# Nanobody substitutions against PTS sugar transporter subunit IIA

Target, PTS sugar transporter subunit IIA from Bacillota: MFELFKKSKKVDMNIYSPVDGYCEAITKCSDGVFSSKMMGDGFLIQPTENIIKSTCDGEIQMIFPSKHAVGIKMKDGLEVMIHIGIDTVKLNGQGFKQLIKPNTKVQIGTPLIELDMDYLQSQDIDLSVIVVMSNEVNGSYQIENLNKKVEAGMRIIKRE

Starting nanobody, numbered sequentially along the chain: EVQLVESGGGLVQAGDSLRLSCTASGRIFSFSIMAWFRQAPGKEREFVSVIGWSGGSTDYADSVRGRFSISADSAKNTVYLQMNSLKPEDTAVYYCAVILLPYIRGGTYRGEYYHWGQGTQVTVSS

Predicted structure:
């Protein structure tokens, strides 16, 4: 009788900060591929904590071999990429610890990657954590909380 | 695994146009860029043009800007390169590439992971 009743819990389609830090517009990214939005619209966080968490409810589609980037697919097909740092593939996985397997369902705040902050800071690299909506967004969205301190789990992209 | 097949190359005269196609078999992730590179005999492979797979943003090497146009049809898993006002200097093997996790270094597009096509020959005679 109550198949419609089981739908009372609405799926959260918003996108949240993956880490504590300072939130900036994607256009502030030091790499032109991201700042030009060639990879999609989004935001970046200058991190102050070492655990990178899921930005959304979804499923892990890919964890790149160097552990510096993770792709998540949301229920409506939106693909979200979390890219940790600039040019960090060159570290060959050093400083990154994978906490989750591919093809795993995740929710907002699920730990994904642990950073060795002492090591990474010693490498004189830009550790900006970049979050992009990498395919077409269904409906409208607004990007919130730019140019301020945020905590993991704070909403950054409000969808429709 | 992604496989890329280029087509549309050939022999043409200076001033002519050609349209190259590159069709991917397999999944292309939305966080990819599709790119054209070319390699003339005795030279290194060089960047020609790029398009963001989902966002549609484009960029071009200075040597082809204004003459070449890149476009994509995601429903057909295909990227196109329209080449107008061809010059003998455009003679090369043209390669399609899918680049994952791209970045810019030295005025060109590089990436963390590449898939390359086999290439298609374009020959421009005067």
């Amino acid at each position: 009788m109550f198949e419609l009743f089981k739908k009372s819990k609405k799926v959260d389609m918003n996108i949240y900060s993956p880490v504590d830090g300072y939130c900036e517009a994607i256009t502030k990214c030091s790499d032109g591929v991201f700042s030009s939005k060639m990879m999609g619209d989004g935001f970046l966080i200058q991190p102050t904590e070492n655990i990178i968490k899921s930005t959304c409810d979804g499923e892990i589609q890919m964890i790149f071999p160097s552990k510096h980037a993770v792709g998540i697919k949301m229920k409506d097909g939106l693909e979200v990429m979390i890219h940790i740092g600039i040019d960090t593939v060159k570290l060959n996985g050093q400083g990154f610890k994978q906490l989750i397997k591919p093809n795993t369902k995740v929710q907002i705040g699920t730990p994904l990657i642990e950073l060795d902050m002492d090591y990474l800071q010693s490498q004189d690299i830009d550790l900006s954590v970049i979050v992009v909506m990498s395919n077409e967004v269904n409906g409208s969205y607004q990007i919130e909380n730019l140019n301020k301190k945020v905590e993991a789990g704070m909403r950054i992209i409000k969808r429709e | 695994e992604v496989q890329l097949v280029e087509s549309g190359g050939g022999l043409v005269q200076a001033g002519d146009s050609l349209r190259l196609s590159c069709t991917a078999s397999g999944r292309i992730f939305s966080f990819s860029i599709m790119a054209w590179f070319r390699q003339a005999p005795g030279k290194e492979r060089e960047f020609v043009s790029v398009i963001g797979w989902s966002g549609g943003s484009t960029d071009y090497a200075d040597s082809v800007r204004g003459r070449f146009s890149i476009s994509a049809d995601s429903a057909k898993n295909t990227v196109y390169l329209q080449m107008n006002s061809l010059k003998p200097e455009d003679t090369a093997v043209y390669y399609c590439a899918v680049i994952l996790l791209p970045y810019i270094r030295g005025g060109t597009y590089r990436g963390e992971y590449y898939h390359w096509g086999q290439g298609t020959q374009v020959t421009v005679s005067s």

All structures and binding outcomes here are computed predictions, not measurements.

1. The nanobody's Trp53 goes to Arg in CDR2, and its Tyr113 to Leu in CDR3. The result is a predicted gain over the start. Trp53 has no steady partner, while Arg53 grazes target Met38 and Ser134. Leu113 gives up the tyrosine's packing against target Phe64 and Pro65, and binder Phe31 picks up target Gly71. These contacts do not clearly explain the gain, and neither substitution can be credited alone. Both carry forward as the current lead.

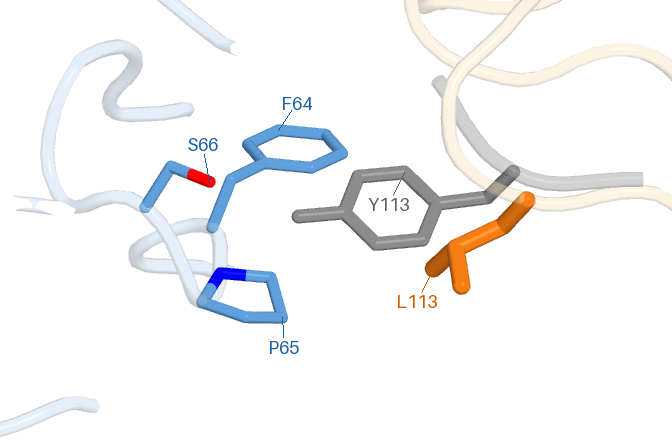
Tyr113 to Leu beside target Phe64, Pro65 and Ser66, with the old side chain gray, the new one orange and target residues blue. Throughout, dashed lines are the polar contacts of just the one model drawn; the text counts only contacts that most of the models share.

2. Ser32 to Asn in CDR1, with Leu101 to Ile in CDR3, gives a predicted loss. Position 32 loses a faint contact with target Met39. Leu101 lies against target Phe64, Ala69 and Met81; isoleucine keeps Phe64 but trades the others for His83. Branching nearer the backbone may suit this hydrophobic patch less well, though the asparagine could also be responsible. The current lead stays.

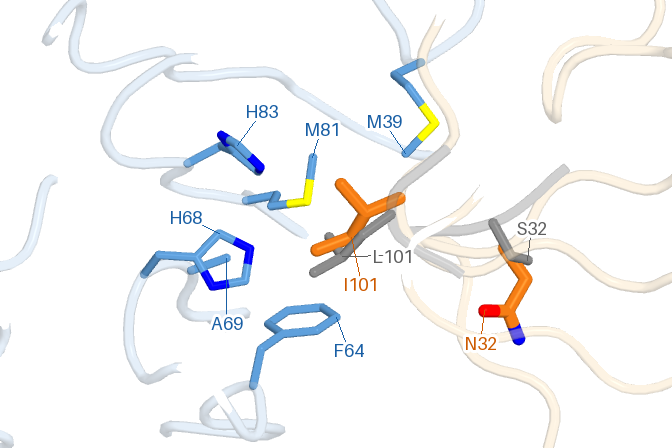
Leu101 to Ile and Ser32 to Asn, with target Met39, Phe64, Ala69, Met81 and His83.

3. Phe31 to His, alone in CDR1, brings a predicted loss. The phenyl ring contacts target Phe64, Gly71, Glu79, Met81 and Ser134, of which histidine retains only Met81. Binder Ser30 also loses its hydrogen bond to target Ser134. The smaller, more polar ring probably fills this site poorly, and Phe31 is kept.

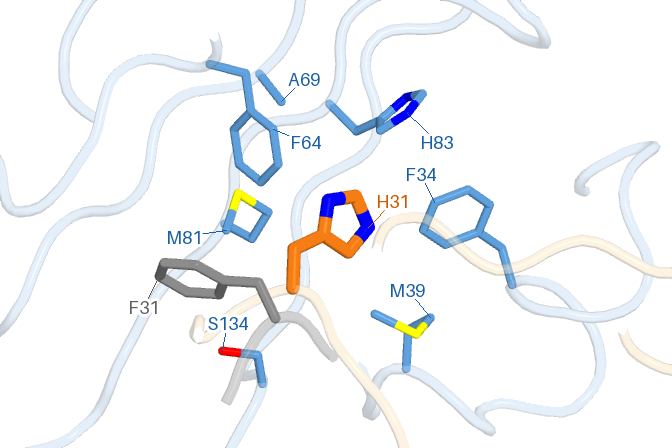
Phe31 to His among target Phe64, Met81, His83 and Ser134.

4. Leu101 to Gly in CDR3 is a predicted loss. Without a side chain, the position no longer reaches target Phe64, Ala69 or Met81, and the nanobody shifts. Binder Arg53 gains a backbone hydrogen bond to target Met38, but CDR1 loses contacts with target Met62 and Ser134. The leucine appears to help seat more than its own loop, and it stays.

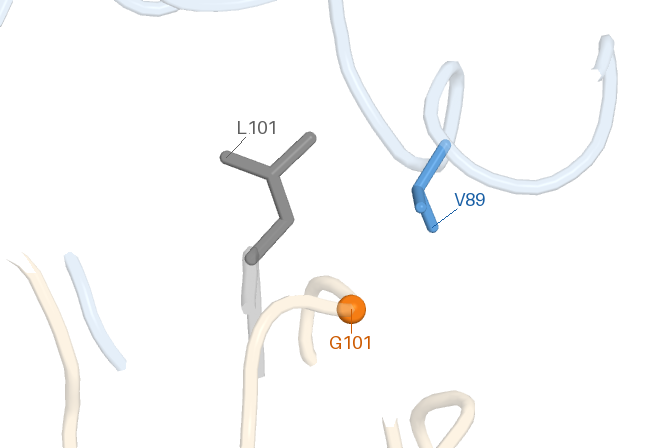
Leu101 to Gly near target Val89, with the old binder overlaid on the new pose.

5. Pairing Phe31 to Leu in CDR1 with Arg105 to Ser in CDR3 produces a predicted loss. Leu31 still meets target Phe64 and Met81, but exchanges Gly71, Glu79 and Ser134 for Phe34, Met39 and His83. Ser105 cannot replace the arginine's salt bridge to target Asp87. New contacts, including a salt bridge from binder Arg53 to target Glu79, apparently do not compensate. Either substitution may carry the cost, and neither is kept.

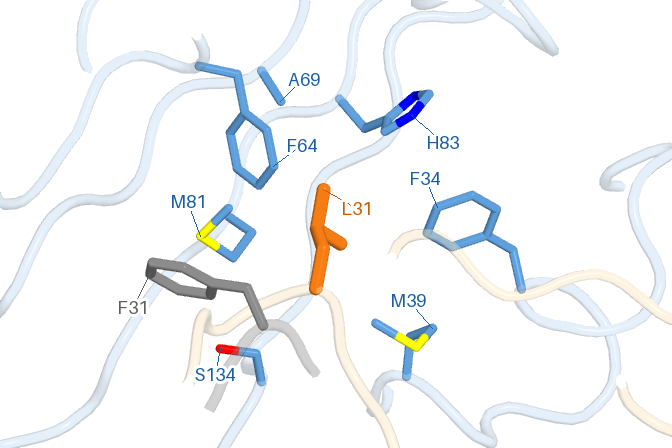
Phe31 to Leu with target Phe34, Met39, Phe64, Met81 and His83.

6. Pro102 to Phe and Tyr109 to Arg, both in CDR3, cause a large predicted loss. In the current lead, Pro102 rests on target Val33 and Met39, and Tyr109 also meets Val33. The variant cannot be placed reliably on the target, so its contacts are unknown. Replacing a rigid proline with a bulky ring could distort the loop, and a charge may be unwelcome beside valine. Both substitutions are dropped.

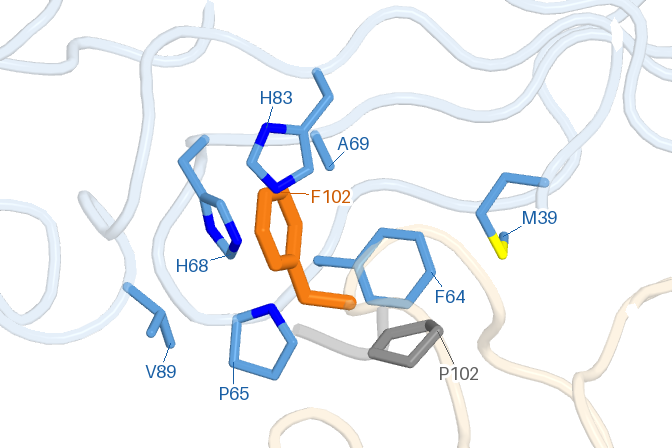
Pro102 to Phe, with the variant overlaid on the earlier pose, near target Met39, Phe64, His68 and His83.

7. With Phe29 to Tyr and Phe31 to Trp in CDR1, predicted binding is essentially unchanged. Tyr29 keeps the contact with target Met62. Trp31 retains target Phe64, Gly71, Glu79 and Met81, swapping Ser134 for Gln61. The site seems to tolerate a larger aromatic ring, but the pair offers no advantage and the current lead stands.

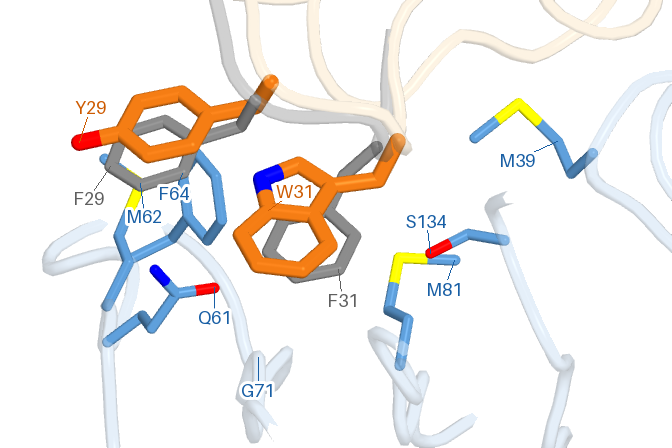
Phe31 to Trp and Phe29 to Tyr, with target Gln61, Met62, Phe64, Gly71 and Met81.

8. Ser57 to Lys in CDR2 yields a predicted gain. Serine meets target Met38, and the longer lysine lies along both Lys37 and Met38. With a lysine as its new neighbour, any direct benefit probably comes from its hydrocarbon stem more than its charge. Hydrogen bonds also appear from binder Arg27 to target Gln61, and from the backbones of binder Gly55 and Ile104 to target Glu136 and Asp31, respectively. This variant becomes the current lead.

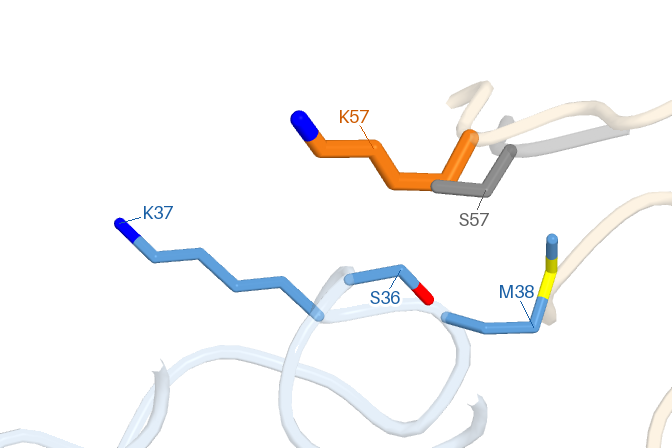
Ser57 to Lys beside target Ser36, Lys37 and Met38.

9. Phe29 to Leu in CDR1 and Gly55 to Leu in CDR2 together give a predicted gain. Leu29 lets go of target Met62. Position 55 trades its backbone hydrogen bond to target Glu136 for packing against Lys37, Gly40 and Asp41. Binder Arg27 and Ser30 lose hydrogen bonds as well. Better coverage of the target loop plausibly outweighs these losses, although the pair does not isolate that effect. Both leucines join the current lead.

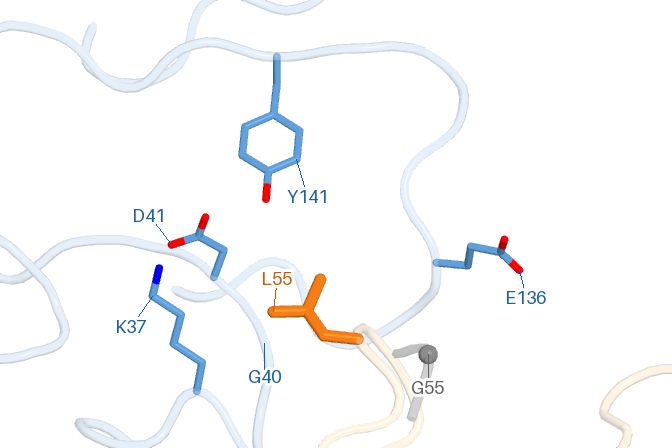
Gly55 to Leu with target Lys37, Gly40, Asp41 and Glu136.

10. Ser54 to Val and Thr58 to Leu, both in CDR2, leave the prediction about level. Valine stays against target Asn135 but lacks the hydroxyl that bonds to the backbone of target Met133 and Asn135. Position 58 only brushes target Met38 with either side chain. The lost bonds may matter little, or may be offset by a new one from binder Ser30 to target Gln61. Neither substitution carries forward.

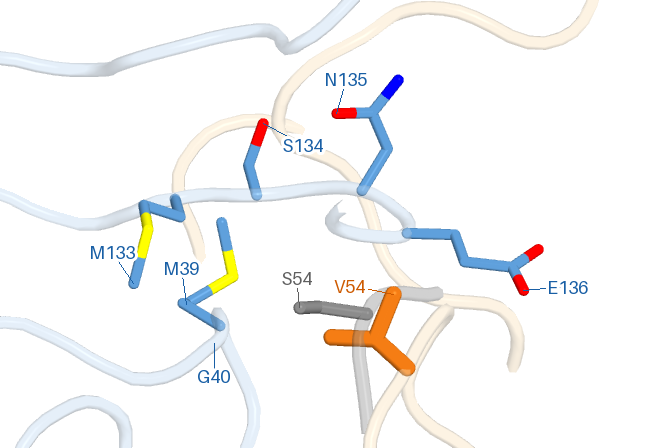
Ser54 to Val beside target Met133, Ser134 and Asn135.

11. Combining Phe31 to Leu in CDR1 with Leu101 to Gly in CDR3 leads to a large predicted loss. In the current lead, Phe31 spans target Met62, Phe64, Gly71, Glu79, Val80, Met81 and Ser134, while Leu101 meets Phe64. No dependable binding arrangement emerges for the variant. Shrinking both side chains likely removes too much of the hydrophobic centre of the interface, and the variant is set aside.

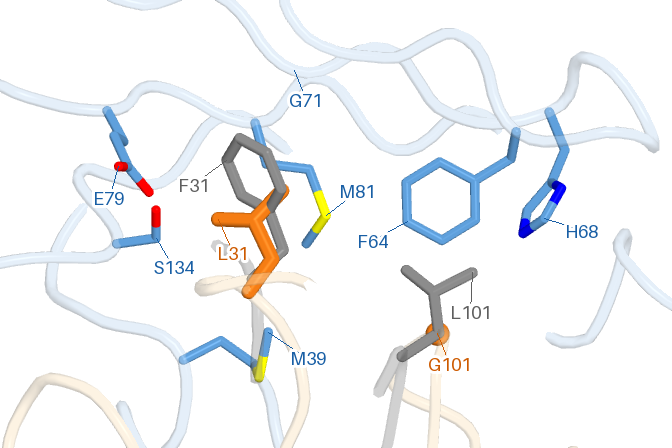
Phe31 to Leu and Leu101 to Gly, with target Phe64, Gly71, Glu79 and Met81.

12. Leu55 to Asn in CDR2, with Leu101 to Phe in CDR3, comes out as a predicted loss. Asn55 only skims target Lys37 and leaves Gly40 and Asp41. Phe101 meets target Phe64 as leucine does, but neighbouring binder Leu100 loses its contact with that ring. Thinner packing at 55, crowding at 101, or both could account for the result. The current lead is unchanged.

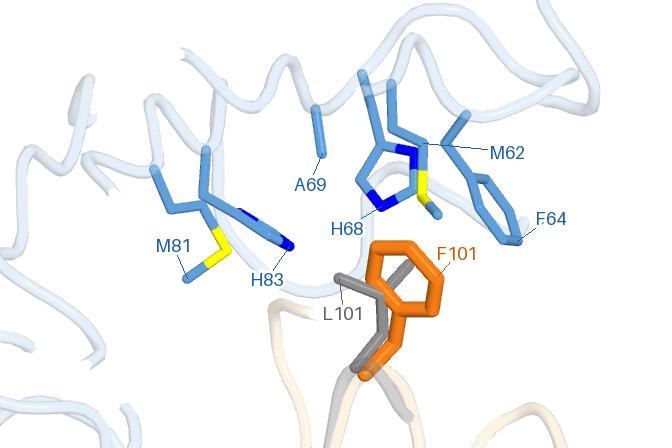
Leu101 to Phe among target Phe64, His68, Ala69 and Met81.

13. Leu101 to Gly, now made alone in the current lead, gives a large predicted loss. The contact with target Phe64 disappears, leaving a marginal approach to target Met39. Nearby packing rearranges: binder Ile33 moves from target Met38 to Met39, binder Pro102 moves from target Met39 to Phe34, and binder Ile104 leaves target Gly32. Together with variant 4, this suggests that the leucine supports the surrounding interface. It is retained.

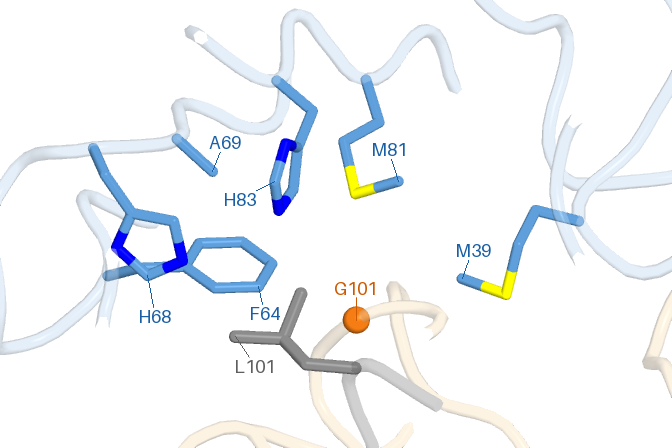
Leu101 to Gly with target Met39, Phe64, Ala69 and Met81.

14. Ser30 to Asp in CDR1 and Leu113 to Tyr in CDR3 deliver a predicted gain. Ser30 hydrogen bonds to target Glu79; aspartate instead forms a salt bridge with target Lys73, while sitting close to the like charge of Glu79. Tyr113 restores the starting contacts with target Phe64 and Pro65, which leucine does not make. Binder Phe31 leaves target Phe64, adds Gln61 and Ile72, and bonds through its backbone to Glu79. Either substitution could contribute, and both enter the current lead.

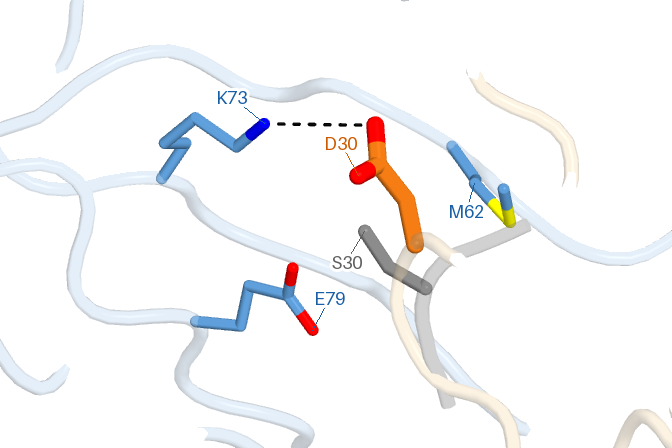
Ser30 to Asp beside target Met62, Lys73 and Glu79.

15. Arg53 to Ile in CDR2 results in a large predicted loss. In the current lead, the arginine forms a salt bridge with target Glu79 and lies against Asn135, whereas isoleucine finds no lasting partner. Binder Asp30 also loses its bridge to target Lys73, and binder Phe31 loses target Gln61 and Ile72. Arg53 may steady this region by offsetting the adjacent negative charges of binder Asp30 and target Glu79. It stays.

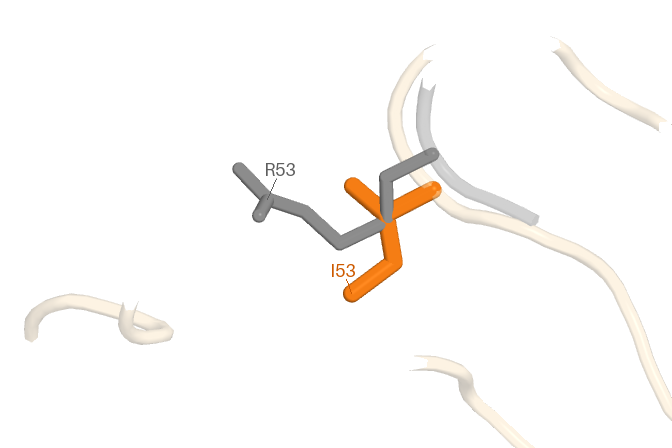
Arg53 to Ile, with the old binder overlaid on the new pose and no target residue close enough to draw.

16. For Arg27 to Gly with Ile33 to Tyr, both in CDR1, the predicted loss is large. Glycine removes only a glancing contact with target Gln61. Tyr33 keeps the isoleucine's contact with target Met38, bonds to its backbone and also reaches Met39. However, binder Asp30 loses target Lys73, and binder Phe31 loses target Gln61 and Gly71. The bulkier ring or the more flexible glycine may displace CDR1 despite the added local contacts. Neither is kept.

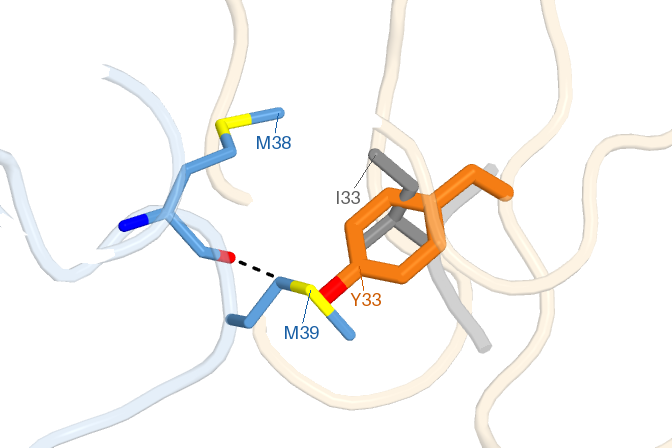
Ile33 to Tyr beside target Met38 and Met39.

17. Arg53 to Phe and Ser54 to Asn in CDR2 give a large predicted loss. Asn54 keeps the serine's contact with target Asn135, but Phe53 holds neither Glu79 nor Asn135. As in variant 15, binder Asp30 parts from target Lys73 and binder Phe31 from target Gln61 and Ile72. That shared pattern points to removal of the arginine as the likely cause. The current lead stands.

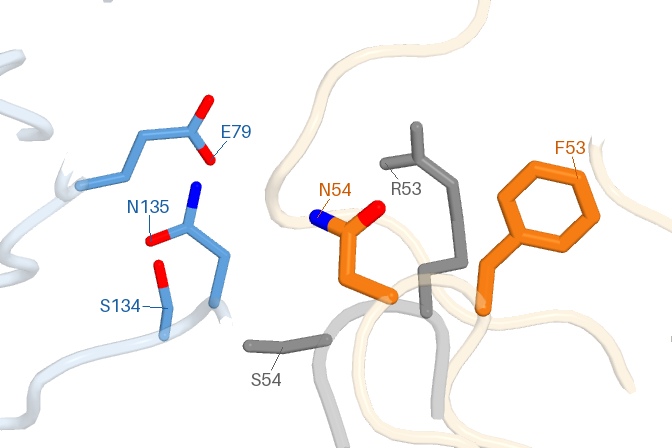
Ser54 to Asn and Arg53 to Phe near target Glu79, Ser134 and Asn135, with the old binder overlaid on the new pose.

The best design overall is variant 14: EVQLVESGGGLVQAGDSLRLSCTASGRILDFSIMAWFRQAPGKEREFVSVIGRSLGKTDYADSVRGRFSISADSAKNTVYLQMNSLKPEDTAVYYCAVILLPYIRGGTYRGEYYHWGQGTQVTVSS

It carries Phe29 to Leu, Ser30 to Asp, Trp53 to Arg, Gly55 to Leu and Ser57 to Lys, with position 113 back at tyrosine. It shows a large predicted gain over the start, and its interface is modelled with confidence.

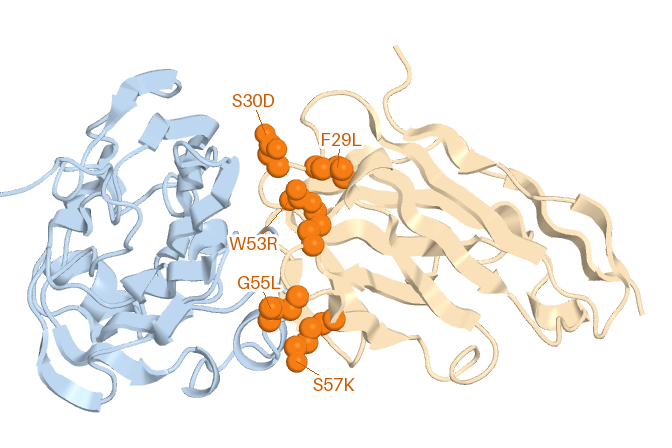
The final complex, with the target pale blue, the binder pale orange and side chains that differ from the start as orange spheres.

Against this target, the predictions favor a hydrophobic centre with paired charges beside it. Binder position 31 suits a large, mostly nonpolar aromatic ring over target Gly71 and Met81, either phenylalanine or apparently tryptophan. Position 101 suits leucine against target Phe64, Ala69 and Met81, with binder Leu100 and Tyr113 also covering Phe64. Alongside, the favored arrangement has arginine at 53 facing target Glu79 and aspartate at 30 facing target Lys73, though only the arginine is tested on its own.

The predictions also favor long side chains along target Lys37 to Gly40: lysine at binder 57 and, less certainly, leucine at 55. Binder Pro102, Ile104 and Tyr109 cover target Val33 in the best design.

The predictions argue most clearly against histidine at binder 31, glycine at 101, and hydrophobic replacements for Arg53 once its salt bridge is in place. They also disfavor Pro102 to Phe with Tyr109 to Arg, and Arg27 to Gly with Ile33 to Tyr, each tested only as a pair. Extra local contacts are not expected to help when they come at the expense of the network around binder Asp30, Phe31 and Arg53.